Editing a minibinder against YybA

YybA is a bacterial transcriptional regulator of the helix-turn-helix type. The site studied here was a largely helical surface where hydrophobic side chains lay among charged ones.

Target sequence, possibly one domain of the protein: MKEILREIGMIGRCCATISDIEFKEINLAKGQYLYLVRIYENPGIIQERVAAMLKVDRSTAAKAIKKLVEGGLVERVKEEGNKKELKLYCTPKGRKIYPFLEREEEHSVRVATEGMTQKEMRLAFDLLHRIRKNIEREWEDIKKGNPRRY

Starting minibinder, 90 residues: MNILDLSDEEFDAVFAEAMQDLRENPAEYLAEYRRRNGGGDDDDDEILAYLQSLSDEGIYAAALANPDLFLEMAQAAFKRALRREARRRQ

The two are predicted to dock like this:
Amino acid sequence: MKEILREIGMIGRCCATISDIEFKEINLAKGQYLYLVRIYENPGIIQERVAAMLKVDRSTAAKAIKKLVEGGLVERVKEEGNKKELKLYCTPKGRKIYPFLEREEEHSVRVATEGMTQKEMRLAFDLLHRIRKNIEREWEDIKKGNPRRY
Amino acid sequence: MNILDLSDEEFDAVFAEAMQDLRENPAEYLAEYRRRNGGGDDDDDEILAYLQSLSDEGIYAAALANPDLFLEMAQAAFKRALRREARRRQ
Repeated sequence: MKEILREIGMIGRCCATISDIEFKEINLAKGQYLYLVRIYENPGIIQERVAAMLKVDRSTAAKAIKKLVEGGLVERVKEEGNKKELKLYCTPKGRKIYPFLEREEEHSVRVATEGMTQKEMRLAFDLLHRIRKNIEREWEDIKKGNPRRY
Repeated sequence: MNILDLSDEEFDAVFAEAMQDLRENPAEYLAEYRRRNGGGDDDDDEILAYLQSLSDEGIYAAALANPDLFLEMAQAAFKRALRREARRRQ
């Protein structure tokens, strides 16, 4: 049933468009708010972990995080004795913006799940999670240069 | 306006402008909230009196404590302040 992945794609595009319109006047650049959210929710996270969470390559994450640092929303902290990893923290400015992002996300969830029971929501998450885990393995193989087997 | 283009000082000024606007003109923002979200206005006098009693820091604290009403109003005020800042730079 190819409709499953097509439905997921349409949902993703609708949500992205809504967020772009909603945050137009405080626009954190396309997708930028996703990085701020992860860093706010995971103080001390390293850049590679953010990239893994968002399923983006390292250079994409590096560019997005650099813009958040230059904009004063995120700071990089070098831990003493750890030259290889910079820990990421949300600044006071970033913390003032986060509630606007959380509110938008929570509203979109309410709209998307309108009329669903708690049981239905748990099942939808479990099924989507399984689908994501399956395709994630293929995605990682492709990125390593392994050809797909049809 | 992209908030990533604001210096720390510019951001703080725009944010302070927004909180002051909300404190001085709460009825305008509350009326806009009611138009957008519907619902009764039985509480409006109490809400307005509460907002007018707060400092600028107190208004944002109230927004965090009651996000369905006060955070939406604060967001509207911040967006309006960003639009004013963008026009000043043209």

All structures and changes in binding were computed, not measured. Each variant was built from and compared with the reference, meaning the best design up to that point.

1. A74Y, L82F and R83N changed binder helix 5. A74 had grazed target F100, L82 had rested on target I26, and R83 had formed a salt bridge with target E25. The combination was predicted to be harmful. No reliable complex emerged, so the lost charge pair and crowding by the new rings were only possible explanations.

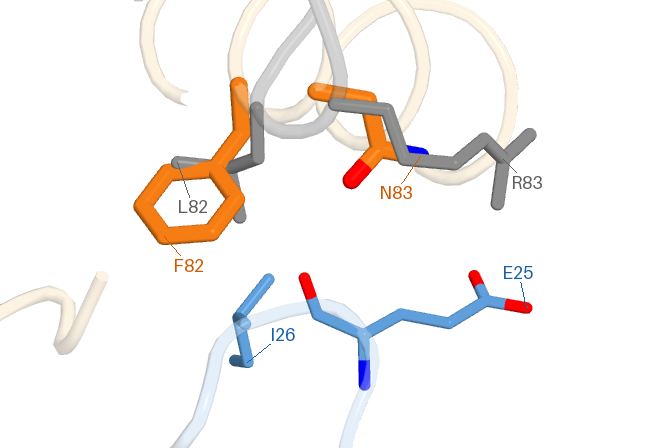
L82F and R83N beside target E25 and I26, with old side chains gray, new ones orange and target residues blue. Only one of the repeated predictions is pictured each time, with dashes for its possible hydrogen bonds; the text counts only contacts that most of the models share.

2. D12T replaced a helix 1 residue that brushed target K96, and R83A shortened the partner of target E25. Predicted affinity was lower. The binder's placement was uncertain, but alanine cannot form a salt bridge, which may have mattered.

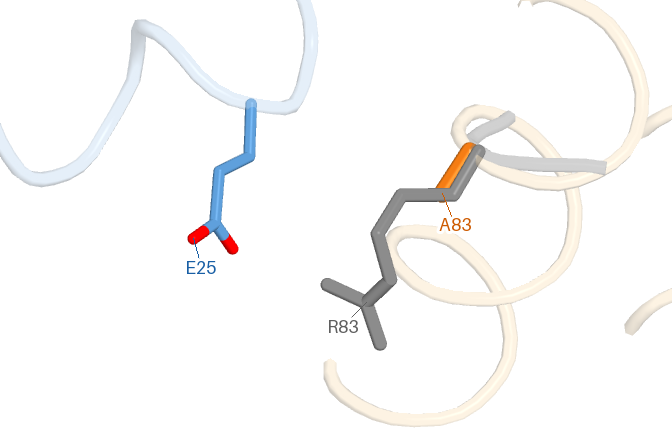
R83A beside target E25.

3. L4F altered the N-terminal loop, where leucine sat among target L28, K67, L68, G71 and L73, while F78L removed a helix 5 ring lying against target I26, I97 and F100. These edits were expected to hurt, and gave no dependable pose. Both kept hydrophobic character, suggesting that shape mattered too.

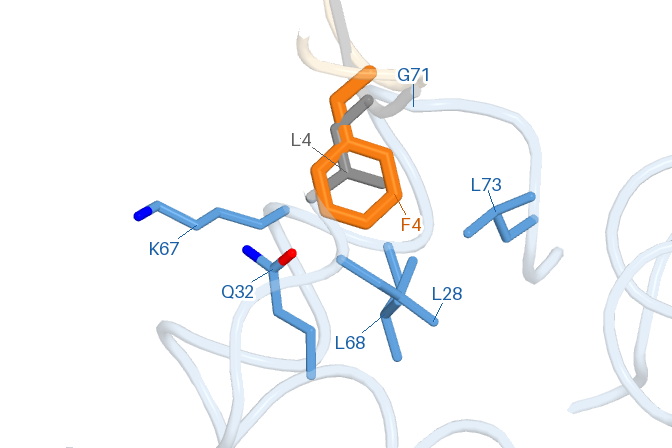
L4F among target L28, K67, L68, G71 and L73.

4. P67D and A74F changed helix 5 residues that only skimmed target R103 and F100, respectively. The pair was predicted to be deleterious. An acid near arginine and a ring near phenylalanine looked complementary, but without a trustworthy complex the result went unexplained.

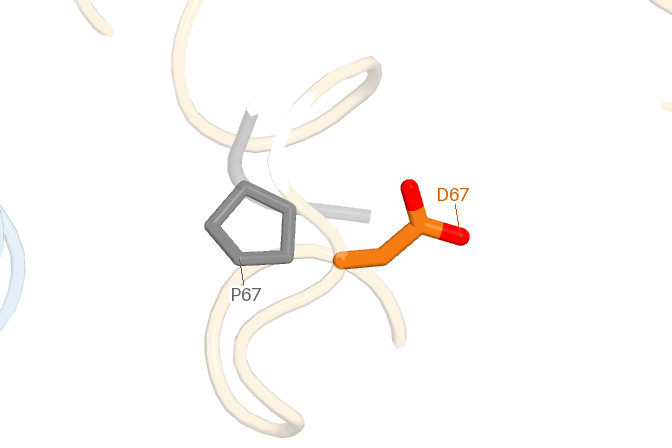
P67D, with no target residue near enough to draw.

5. M1F, F15Q and R83S came together. M1 had lightly touched target E25, I26 and N27, F15 in helix 1 had leaned on target K96, and R83 had paired with target E25. Predicted affinity was lower, and the pose was unresolved. Losing either the F15 ring or the R83 charge could have contributed.

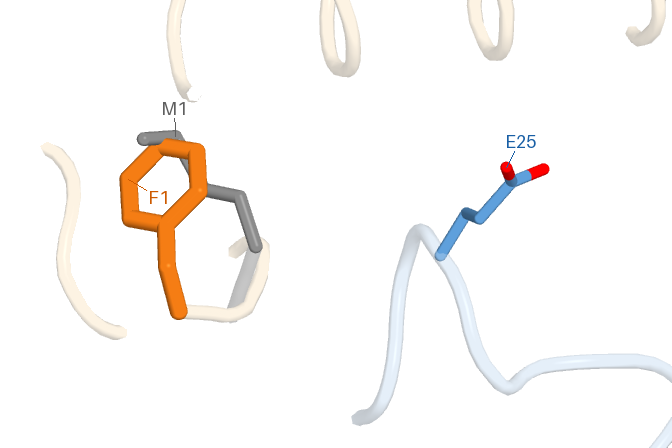
M1F near target E25, overlaid on the reference pose.

6. I3M changed a loop residue nestled against target I26, L28 and I97. In helix 5, L71N replaced a contact with target P99, F100 and R103, and E72R reversed a charge paired with that arginine. The set was predicted to be harmful. No clear binding mode remained, perhaps through lost hydrophobic packing or repulsion between arginines.

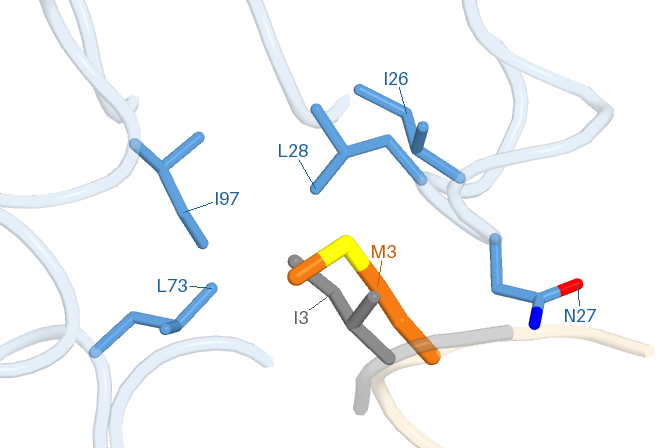
I3M near target I26, L28, L73 and I97.

7. F11Y added a hydroxyl to the helix 1 ring against target K93 and I97, and R83Q neutralized the partner of target E25. Together they were expected to hurt. New contacts could not be assigned, though burying a hydroxyl and losing a salt bridge were both plausible costs.

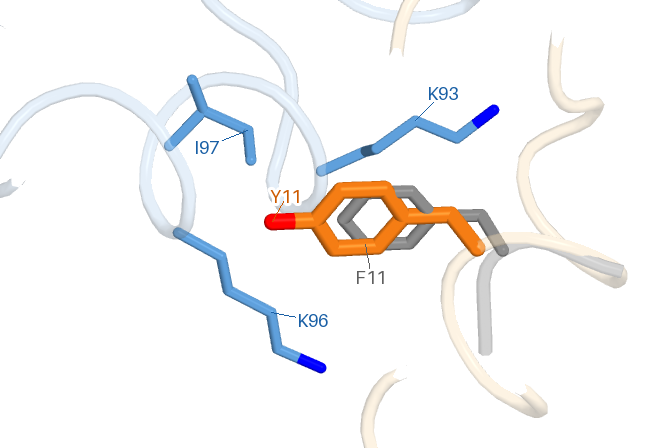
F11Y near target K93, K96 and I97, overlaid on the reference pose.

8. M1T and A74E changed residues with glancing contacts, at the target's E25 loop and F100 respectively, while F11L removed the ring against target K93 and I97. This variant was predicted to be deleterious, so the starting design remained the reference. Its pose was unreliable; leucine may have filled the ring's space poorly.

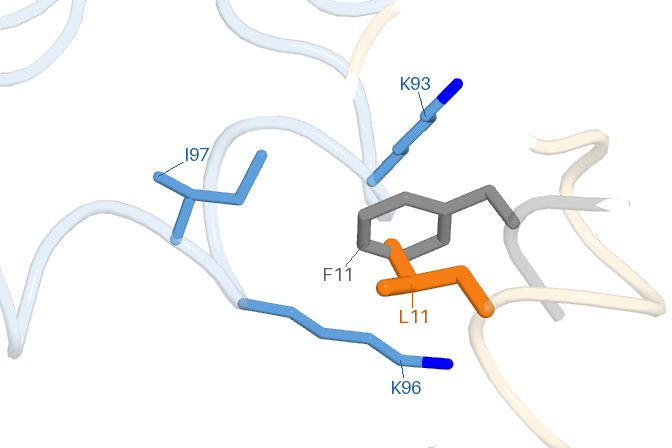
F11L near target K93, K96 and I97.

9. L4M, Y60W and E72G were combined. L4 had occupied the patch around target L68 and L73, Y60 in helix 4 had touched target K96 and hydrogen-bonded to its backbone, and E72 had paired with target R103. Predicted affinity was much higher, and all three edits entered the reference. W60 spanned target K96, P99 and F100, whereas M4 kept only target G71 and L73, G72 scarcely reached target R103, and binder I3 lost target L28. The broader indole ring probably outweighed these losses, although no edit was tested alone.

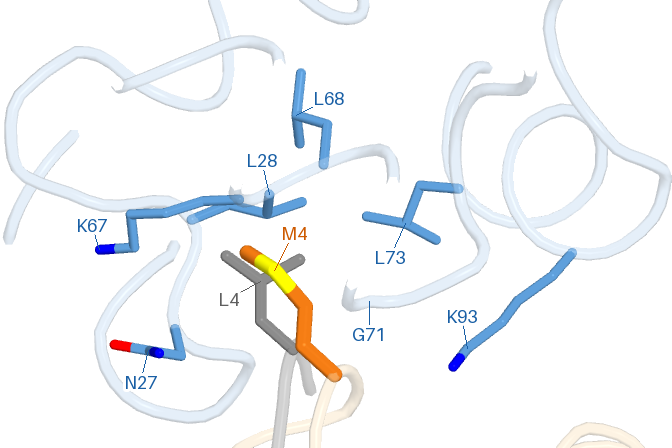
L4M among target L28, K67, L68, G71 and L73.

10. M1I and F11Y accompanied D68L in helix 5. In the reference, M1 shared a backbone hydrogen bond with target E25, F11 contacted target K93, K96 and I97, and D68 formed a salt bridge with target R110. The edits were predicted to be very harmful. I1 bonded through its backbone to target N27 instead, and Y11 gained a hydrogen bond to the target K93 backbone but left K96. L68 retained a backbone bond to target R103 without the salt bridge. The new hydrogen bonds apparently could not repay the lost packing and charge pairing.

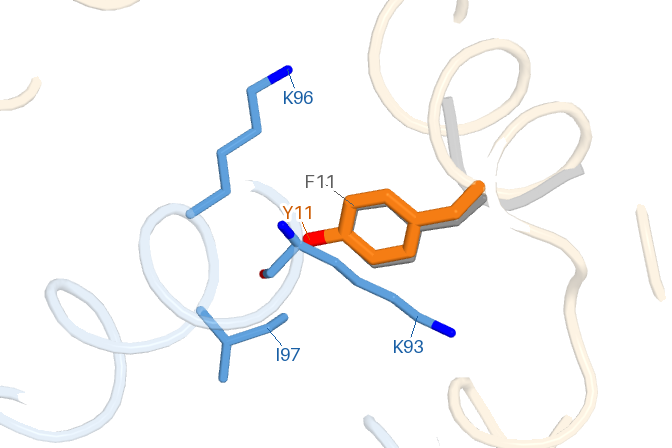
F11Y beside target K93, K96 and I97.

11. M4T shortened the residue touching target G71 and L73, W60D replaced the ring across target K96, P99 and F100, and P67S changed a proline whose backbone bonded to target R103. Predicted affinity was far lower. T4 kept its neighbors, but D60 hardly reached target K96 and S67 made no lasting contact. The binder's N-terminal contacts rearranged, and its D68 lost target R103 and R110. Uncovering the hydrophobic patch and loosening helix 5 were likely causes.

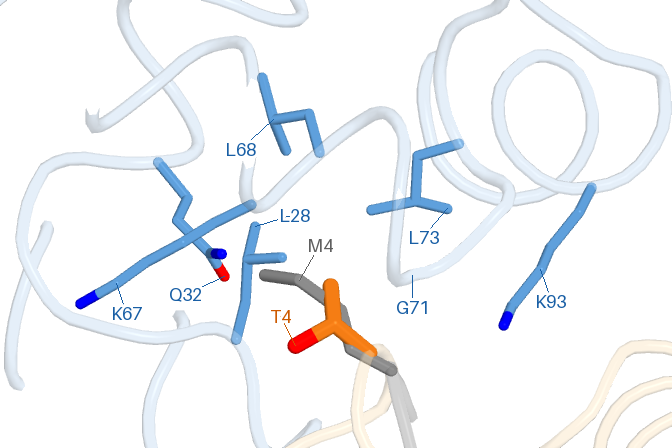
M4T near target K67, L68, G71 and L73.

12. I3D put a charge where isoleucine met target I26, L73 and I97. F15Q removed the ring on target K96, and Q75V replaced a helix 5 residue that touched target F100 and hydrogen-bonded to target R103. This was expected to hurt badly, and no credible pose resulted. Aspartate among hydrophobic groups was one suspect, since stripping water from a charge is costly.

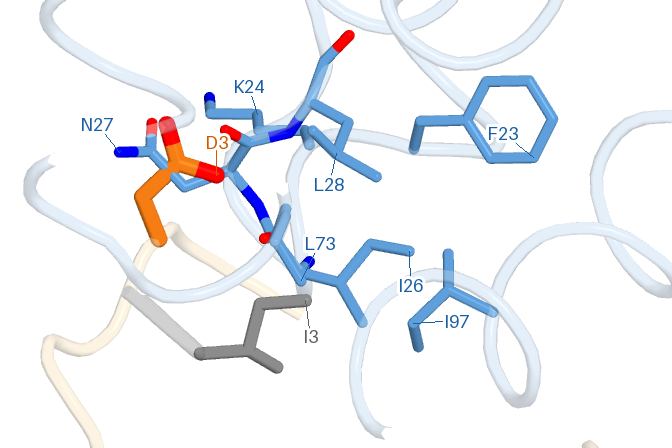
I3D near target I26, L28, L73 and I97, overlaid on the reference pose.

13. F11W and F15Y enlarged two helix 1 rings, the first against target K93, K96 and I97, the second against target K96. The pair was predicted to be strongly deleterious. The binder could not be placed reliably; this face may have had little room for extra bulk or polarity.

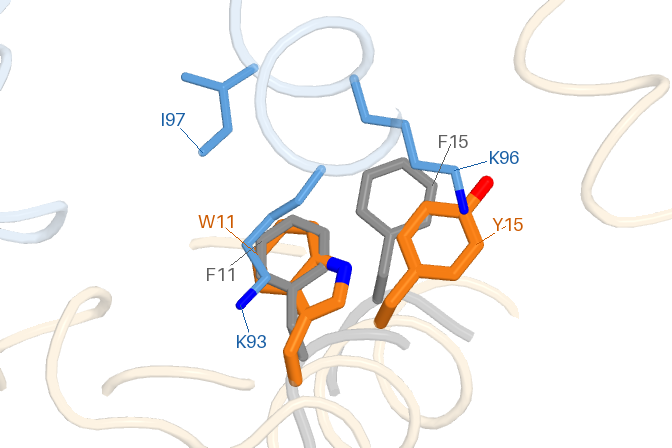
F11W and F15Y beside target K93, K96 and I97.

14. Q75W and K79R changed helix 5, where Q75 contacted target F100 and R103 and K79 lay against target E25. They were predicted to be highly beneficial, and both joined the reference. W75 gave up the hydrogen bond to target R103, made one to target E22, and covered target F23, I26 and F100. R79 formed a salt bridge with target E25, while binder F15 also reached target F100. Tryptophan plausibly suited a hydrophobic patch with an acidic rim, though its share could not be separated from arginine's.

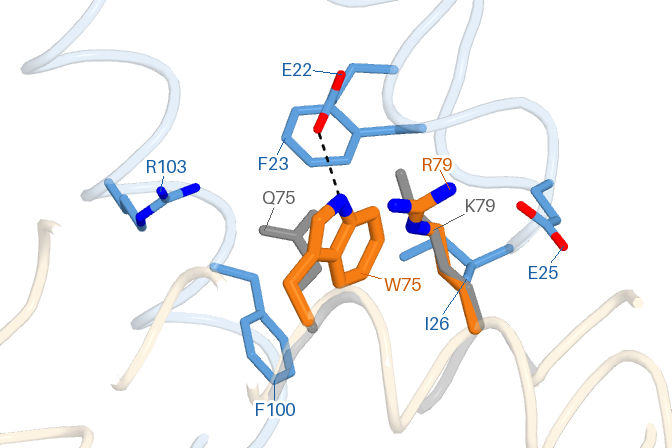
Q75W and K79R among target E22, F23, E25, I26, F100 and R103.

15. F11Y modified the ring on target K93, K96 and I97, and R79Q removed a charge paired with target E25. Predicted affinity was much lower. Y11 retained only target K93, Q79 merely brushed target E22 and E25, and binder F15 lost target F100. Poorer helix 1 packing and the missing salt bridge may both have counted.

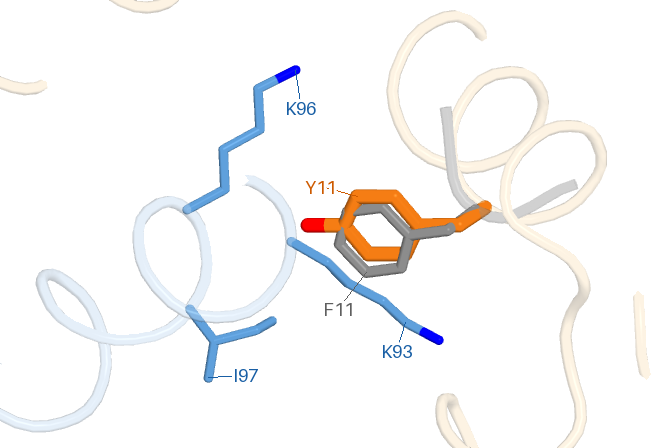
F11Y alongside target K93, K96 and I97.

16. L71M changed the leucine against target P99, F100 and R103, while W75S removed the indole contacting target E22, F23, I26 and F100. These edits were predicted to be severely harmful. No convincing complex remained, possibly because serine was too small to cover the patch.

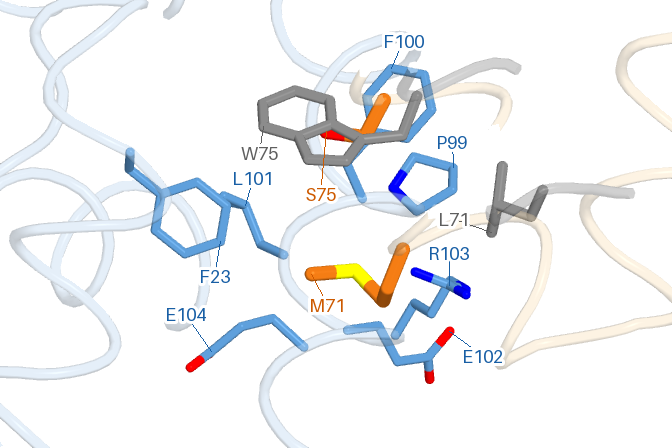
L71M and W75S near target F23, P99, F100 and R103, overlaid on the reference pose.

The best design was variant 14, carrying L4M, Y60W, E72G, Q75W and K79R, with far higher predicted affinity than the start.

Final sequence: MNIMDLSDEEFDAVFAEAMQDLRENPAEYLAEYRRRNGGGDDDDDEILAYLQSLSDEGIWAAALANPDLFLGMAWAAFRRALRREARRRQ

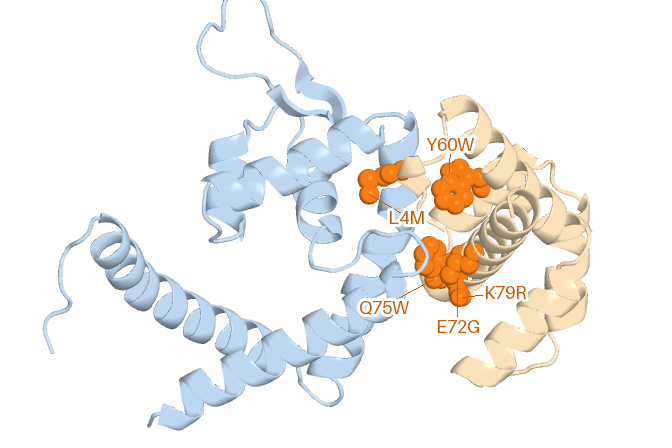
The final complex, with the target pale blue, the binder pale orange and side chains differing from the start as orange spheres.

Overall, the predictions favored broad hydrophobic coverage around target I26, I97, P99 and F100. On the binder, that meant tryptophans at 60 and 75, phenylalanines at 11, 15 and 78, and nonpolar I3, M4 and L71. At the rim, they favored binder R79 and R83 facing target E25, and binder D68 facing target R110, while the salt bridge from binder position 72 could be given up.

Because edits always came in groups, the cautions for single positions remained inferences. The predictions disfavored variants that put small or polar residues at the hydrophobic contacts, swapped binder F11 even for another aromatic, enlarged binder A74, or removed the charges facing target E25 and R110.